# Side-chain swaps in a minibinder against a Veillonella DNA specificity protein

The target is a restriction modification system DNA specificity protein from Veillonella, possibly a single domain of it.

Target sequence: MSKEKRRVPKLRFPGFTEDWEQRKLNDFGIATGGTSIESEFVDGGTYKVINIGSYSEESVYNDQGLRVNKTDKTKSRILNKYDLTMILNDKTASGNIIGRVLLIDQDNTYVYNQRTERIEVDTKDFLPMFLYHMLNAPEQRKYIVKASQGNTQIYVNWSTISNIDYMIPQLLLEQEKIANLFSLINKDITLHQ

Starting binder sequence: DYEISDDDSDEEYNKKLKIIKKKFGSKFKLVEESDDDDEDSDEFRKKSIYFSLAKELLKKLKK

This is the structural model for those sequences.
Amino acid sequence: MSKEKRRVPKLRFPGFTEDWEQRKLNDFGIATGGTSIESEFVDGGTYKVINIGSYSEESVYNDQGLRVNKTDKTKSRILNKYDLTMILNDKTASGNIIGRVLLIDQDNTYVYNQRTERIEVDTKDFLPMFLYHMLNAPEQRKYIVKASQGNTQIYVNWSTISNIDYMIPQLLLEQEKIANLFSLINKDITLHQ
Amino acid sequence: DYEISDDDSDEEYNKKLKIIKKKFGSKFKLVEESDDDDEDSDEFRKKSIYFSLAKELLKKLKK
Repeated sequence: MSKEKRRVPKLRFPGFTEDWEQRKLNDFGIATGGTSIESEFVDGGTYKVINIGSYSEESVYNDQGLRVNKTDKTKSRILNKYDLTMILNDKTASGNIIGRVLLIDQDNTYVYNQRTERIEVDTKDFLPMFLYHMLNAPEQRKYIVKASQGNTQIYVNWSTISNIDYMIPQLLLEQEKIANLFSLINKDITLHQ
Repeated sequence: DYEISDDDSDEEYNKKLKIIKKKFGSKFKLVEESDDDDEDSDEFRKKSIYFSLAKELLKKLKK
């Protein structure tokens, strides 16, 4: 009873002493689920479509060649730079893709399909690049995979996973340092010199 | 050993963090205040992104 349990990681960048906060997935921003836009697919369309095939196992965008133009069905689905998109299903029970996140790098370039959740990040509290790396880290992905349902193909509902808790550094600067280091690791740049 | 397991005790995890600290020096600090091995400490450790980072850093030290 006498000692309060500290919420700090045992390994840390120097200069940070603040306790970490427990935040829910739903706290990261405004989440909006997609609906089918497959009726709008057209060769030579202006916008690149994000669907399940767009997610690599390295959580980078793979262009599947699918395109749409801006229409009544697609106009509300145009993504902004720094949006996140999370894929909510997987073609296999392995769970290698479900819950992976893409970080949108350009305005007016991408539209998202069904089975995808758009997260418009609350940048007051969260750095999009940090959330991208955190949500894609193998140890963090386990929570979404564990919540999945299905047999040969698996899925999650946003209402179920939106309550998953994550431990978040309070300072955007600490988030930035973490995100930068993960970016270096993902480029296969050795950290020992 | 140069791998971090979800089943590692706090003592085992701390030993592996010391390997990382030795190799990377001033790039990291170790917070050595835990007096307890209770379930809540284990849950925070695994939910922290630094746990994932430690796993990746230790893998890079494997030759």

All structures and binding outcomes here were estimated by computation, and none has been measured.

## 1. Candidate A54->L

Binder A54, in helix 3, only grazed target L11. Modelled against the target, A54->L showed a large loss in affinity. The complex could no longer be placed reliably, perhaps because this position had too little room for leucine. The starting binder remained the best design so far.

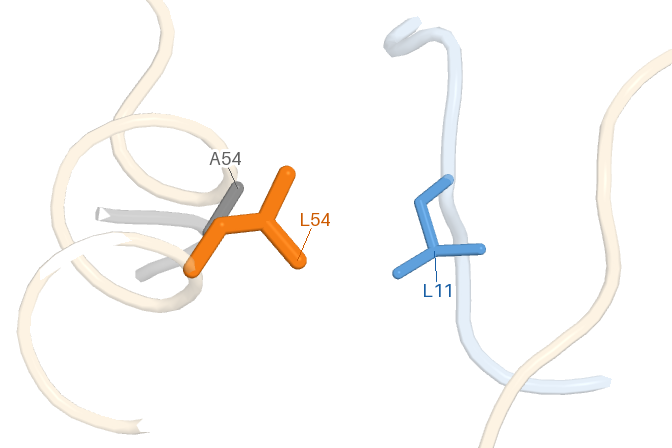
A54->L near target L11, with the old side chain in gray, the new one in orange and target residues in blue. Dashes in these pictures mark polar contacts in a single prediction; the discussion ignores those that don't recur across predictions.

## 2. Candidate K27->N

Binder K27, in a loop, lightly brushed target F13, P14 and L191. The predicted outcome for K27->N was a loss of affinity, and the swap was dropped. Asparagine made faint contact with target R12, F13 and P14, while binder D40 gained a salt bridge to target K5. These small changes did not clearly explain the loss.

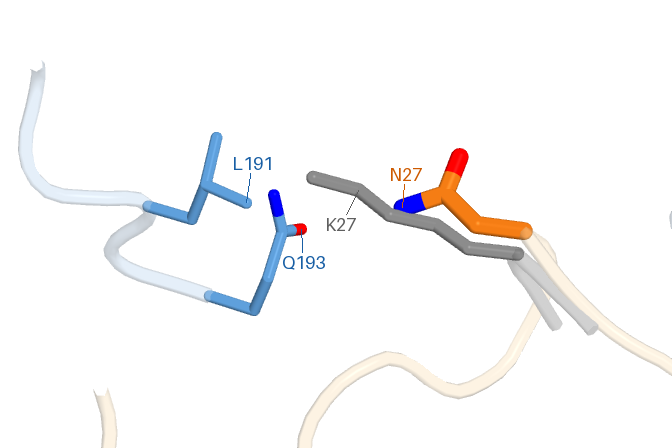
K27->N with target L191 and Q193.

## 3. Candidate I20->L

Binder I20, in helix 1, rested against target L11. With I20->L, predicted binding was diminished, so isoleucine stayed. Leucine hardly reached target L11, and binder K29 lost its packing against target P14, although binder K60 gained a hydrogen bond to the backbone of target I185. The two side chains are equally large, so the position of the branch probably mattered.

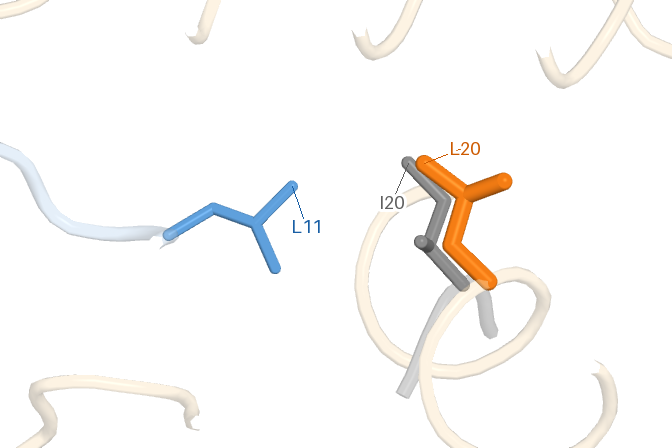
I20->L beside target L11.

## 4. Candidate S34->E

Binder S34, in a loop, had marginal contact with target K10. S34->E was flagged as making little difference to predicted affinity and was not kept. Glutamate could in principle pair with that lysine, but it made no lasting target contact and probably faced solvent.

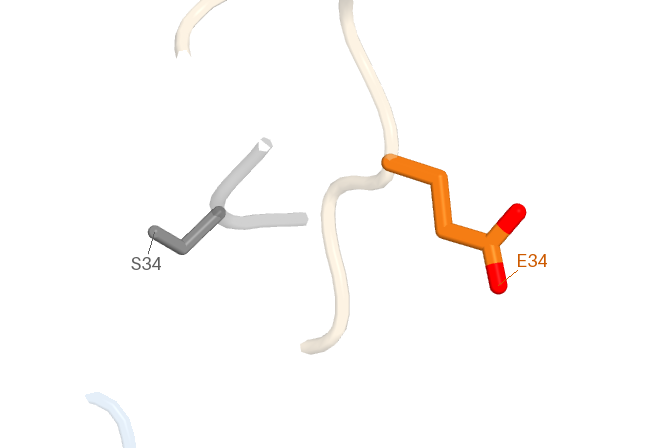
S34->E, with the old binder overlaid on the new pose and no target residue close enough to draw.

## 5. Candidate S52->N

Binder S52, in helix 3, formed a hydrogen bond with target E139. The model suggested that S52->N left recognition of the target about the same, and serine was retained. Asparagine gave up the hydrogen bond and lay against target A137 and E139, which may have been an even trade.

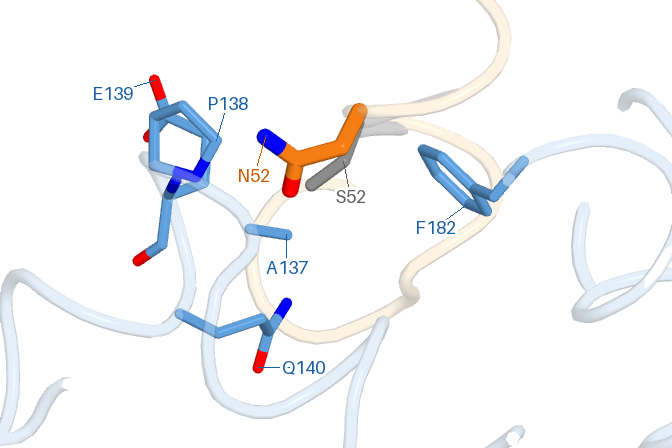
S52->N among target A137, P138, E139, Q140 and F182.

## 6. Candidate F28->R

Binder F28, in a loop, nestled against target L11, F13 and L181. Variant F28->R showed a large computed loss in affinity and was discarded. No dependable binding arrangement emerged. Arginine removed the aromatic ring and brought a charge to a nonpolar patch, and either change could have been costly.

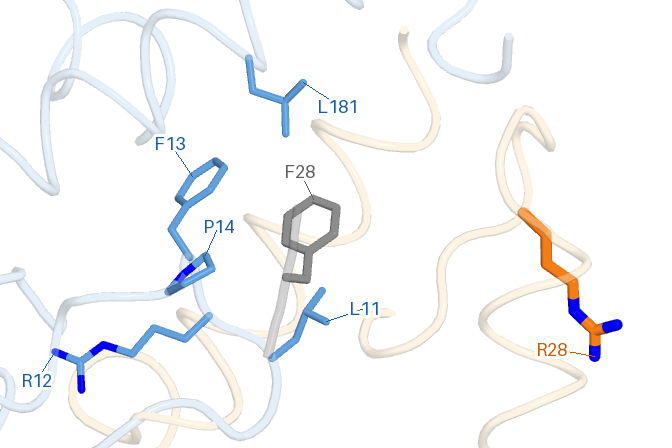
F28->R overlaid on the earlier design's pose, near target L11, F13 and L181.

## 7. Candidate D36->E

Binder D36, in an acidic loop, just reached target K5. For D36->E, the prediction was essentially no change in affinity, and the swap was not adopted. The longer side chain held no consistent target contact. Binder D40 gained a salt bridge to target K5, with no evident benefit.

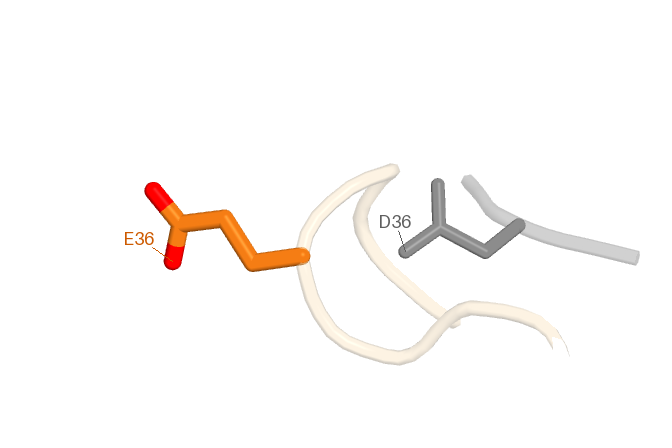
D36->E, with the old binder overlaid on the new pose and no target residue within drawing range.

## 8. Candidate D40->S

Binder D40, in helix 2, made only glancing contact with target K5 in the best design so far. Predicted binding was roughly preserved in mutant D40->S, which was not carried forward. Serine had no stable target partner. Since removing the charge cost so little, this pairing probably contributed little.

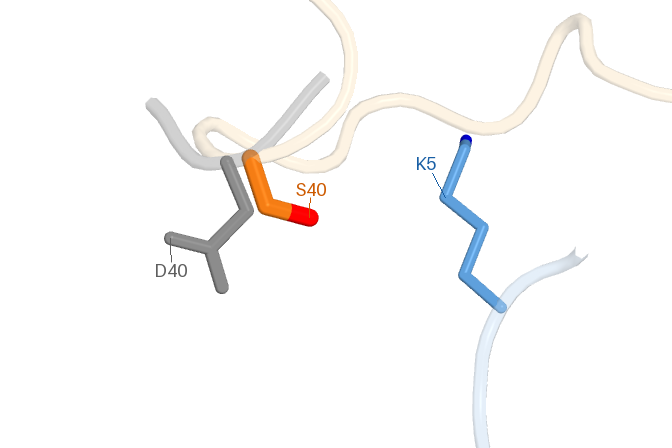
D40->S near target K5.

## 9. Candidate F44->Q

Binder F44, in helix 2, lay against target R7, V8, P9, W20 and M167. F44->Q was flagged for a predicted loss of affinity, so phenylalanine stayed. Glutamine merely skimmed target K5, R7 and M167. A smaller, polar side chain apparently could not cover this largely nonpolar surface as the flat ring had.

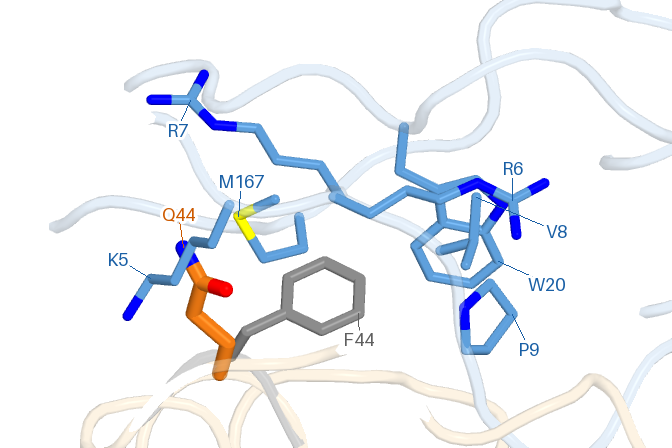
F44->Q with target K5, R7, V8, P9, W20 and M167.

## 10. Candidate L53->W

Binder L53, in helix 3, sat against target L181 and F182. The model suggested that L53->W greatly hindered recognition of the target, and the swap was rejected. The binder had no reliable placement. Tryptophan is also hydrophobic, so the likely problem was fitting its bulky, rigid rings against the target's helix.

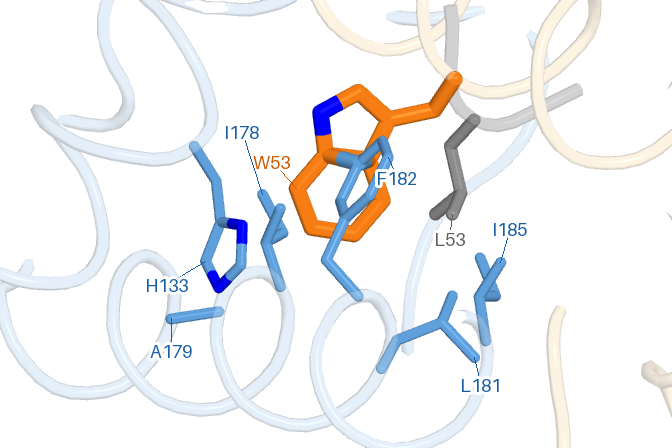
L53->W among target H133, I178, L181, F182 and I185.

## 11. Candidate F28->A

This candidate returned to binder F28, the loop residue in contact with target L11, F13 and L181. Modelled against the target, F28->A gave a large loss in affinity and was set aside. The complex again could not be predicted with confidence. Alanine adds no charge, so losing the large nonpolar ring was the simplest explanation for both results at this position.

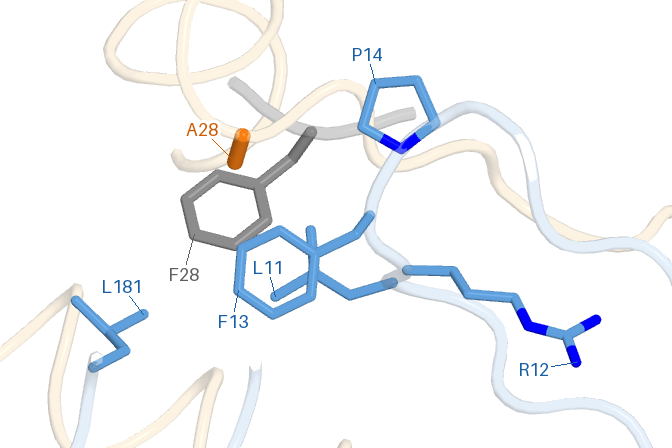
F28->A overlaid on the earlier design's pose, beside target L11, F13 and L181.

## 12. Candidate S48->N

Binder S48, in the loop just before helix 3, lightly touched target P9, W20 and Q140. The predicted outcome for S48->N was a gain of affinity, making this the best design so far. Asparagine settled against target P9 and W20. Its longer side chain and flat amide probably covered ring surfaces that serine could scarcely reach.

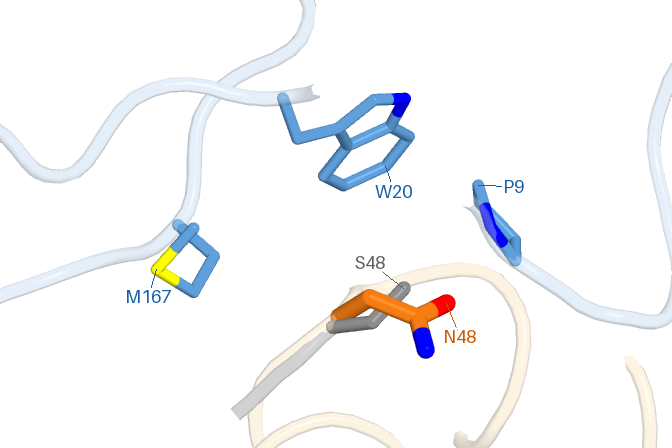
S48->N with target P9, W20 and M167.

## 13. Candidate I49->M

This swap was made in the design carrying N48. Binder I49, at the start of helix 3, contacted target W20, F130, M134, I178 and F182. With I49->M, predicted binding was enhanced, and the best design so far now carried both N48 and M49.

Methionine kept target F130, M134 and F182 as partners, and exchanged W20 and I178 for A137 and Q140. Binder Y50 also gained packing against target E174. A flexible, unbranched side chain may have followed the pocket's shape more easily while remaining hydrophobic.

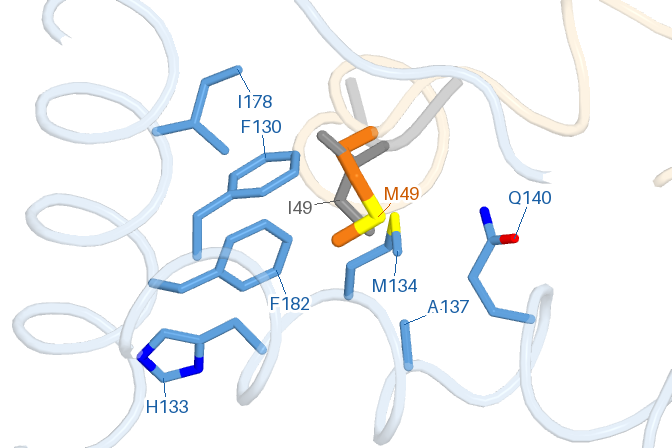
I49->M among target F130, M134, A137, Q140, I178 and F182.

## 14. Candidate L53->Q

In the design with N48 and M49, the next swap replaced binder L53, the helix 3 residue resting on target L181 and F182. L53->Q was flagged for a large predicted loss of affinity, and leucine stayed. No trustworthy complex was obtained. Glutamine is near leucine in size but polar, so this result and the tryptophan one suggested a site needing both moderate size and nonpolar character.

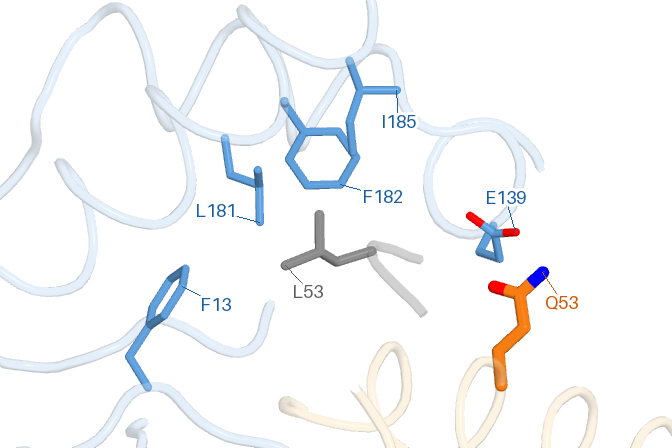
L53->Q overlaid on the earlier design's pose, near target F13, L181, F182 and I185.

## 15. Candidate L30->E

Binder L30, in a loop, leaned on target L11. The model suggested that L30->E strongly hindered recognition of the target, and it was not kept. Glutamate lost target L11 and only brushed K10, while binder K29 lost its packing against target R12. The charge probably suited the nonpolar contact poorly and may have unsettled this stretch, where binder K29 and V31 had formed backbone hydrogen bonds with the target.

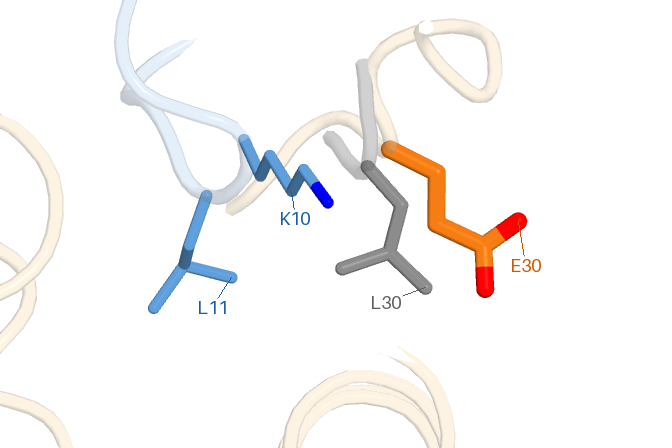
L30->E with target K10 and L11.

## The resulting design

The best design overall carried S48->N and I49->M. It was predicted to bind far better than the starting binder, and its interface was modelled with confidence.

Final binder sequence: DYEISDDDSDEEYNKKLKIIKKKFGSKFKLVEESDDDDEDSDEFRKKNMYFSLAKELLKKLKK

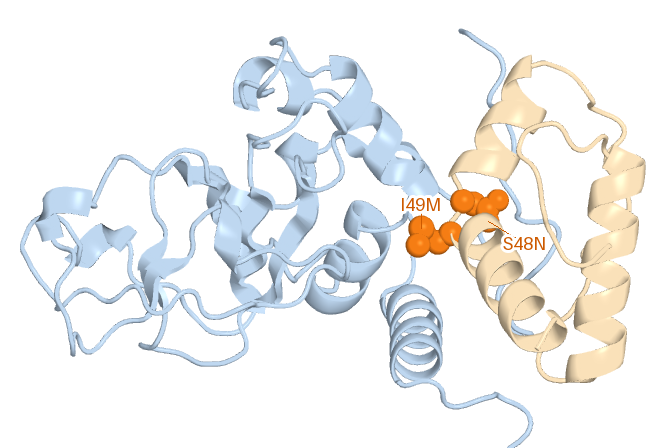
The final complex, with the target in pale blue, the binder in pale orange and the changed side chains as orange spheres.

## What this target wants from a binder

The predictions favored closely fitted nonpolar contact along the target's K10 to F13 loop and the helical face bearing L181 and F182. On the binder, that meant an aromatic ring at 28, leucines at 30 and 53, isoleucine at 20 and a small residue at 54. Around target P9 and W20, they favored phenylalanine at binder position 44 and asparagine over serine at 48. With N48 present, methionine was preferred to isoleucine at 49, facing target F130, M134 and F182.

Other modelled contacts were never tested directly. Binder K29 and V31 paired their backbones with target R12 and K10. Binder Y50 lay among target P9, F13, W20 and I178, and hydrogen-bonded to E174 and the F13 backbone.

The predictions argued against polar or charged replacements at binder positions 28, 30, 44 and 53, shrinking 28, or adding bulk at 53 or 54. Lysine also fared better than asparagine at 27, for unclear reasons. The swaps tried at binder positions 34, 36, 40 and 52 made little computed difference, so nonpolar fit appeared to matter more than these outlying polar contacts.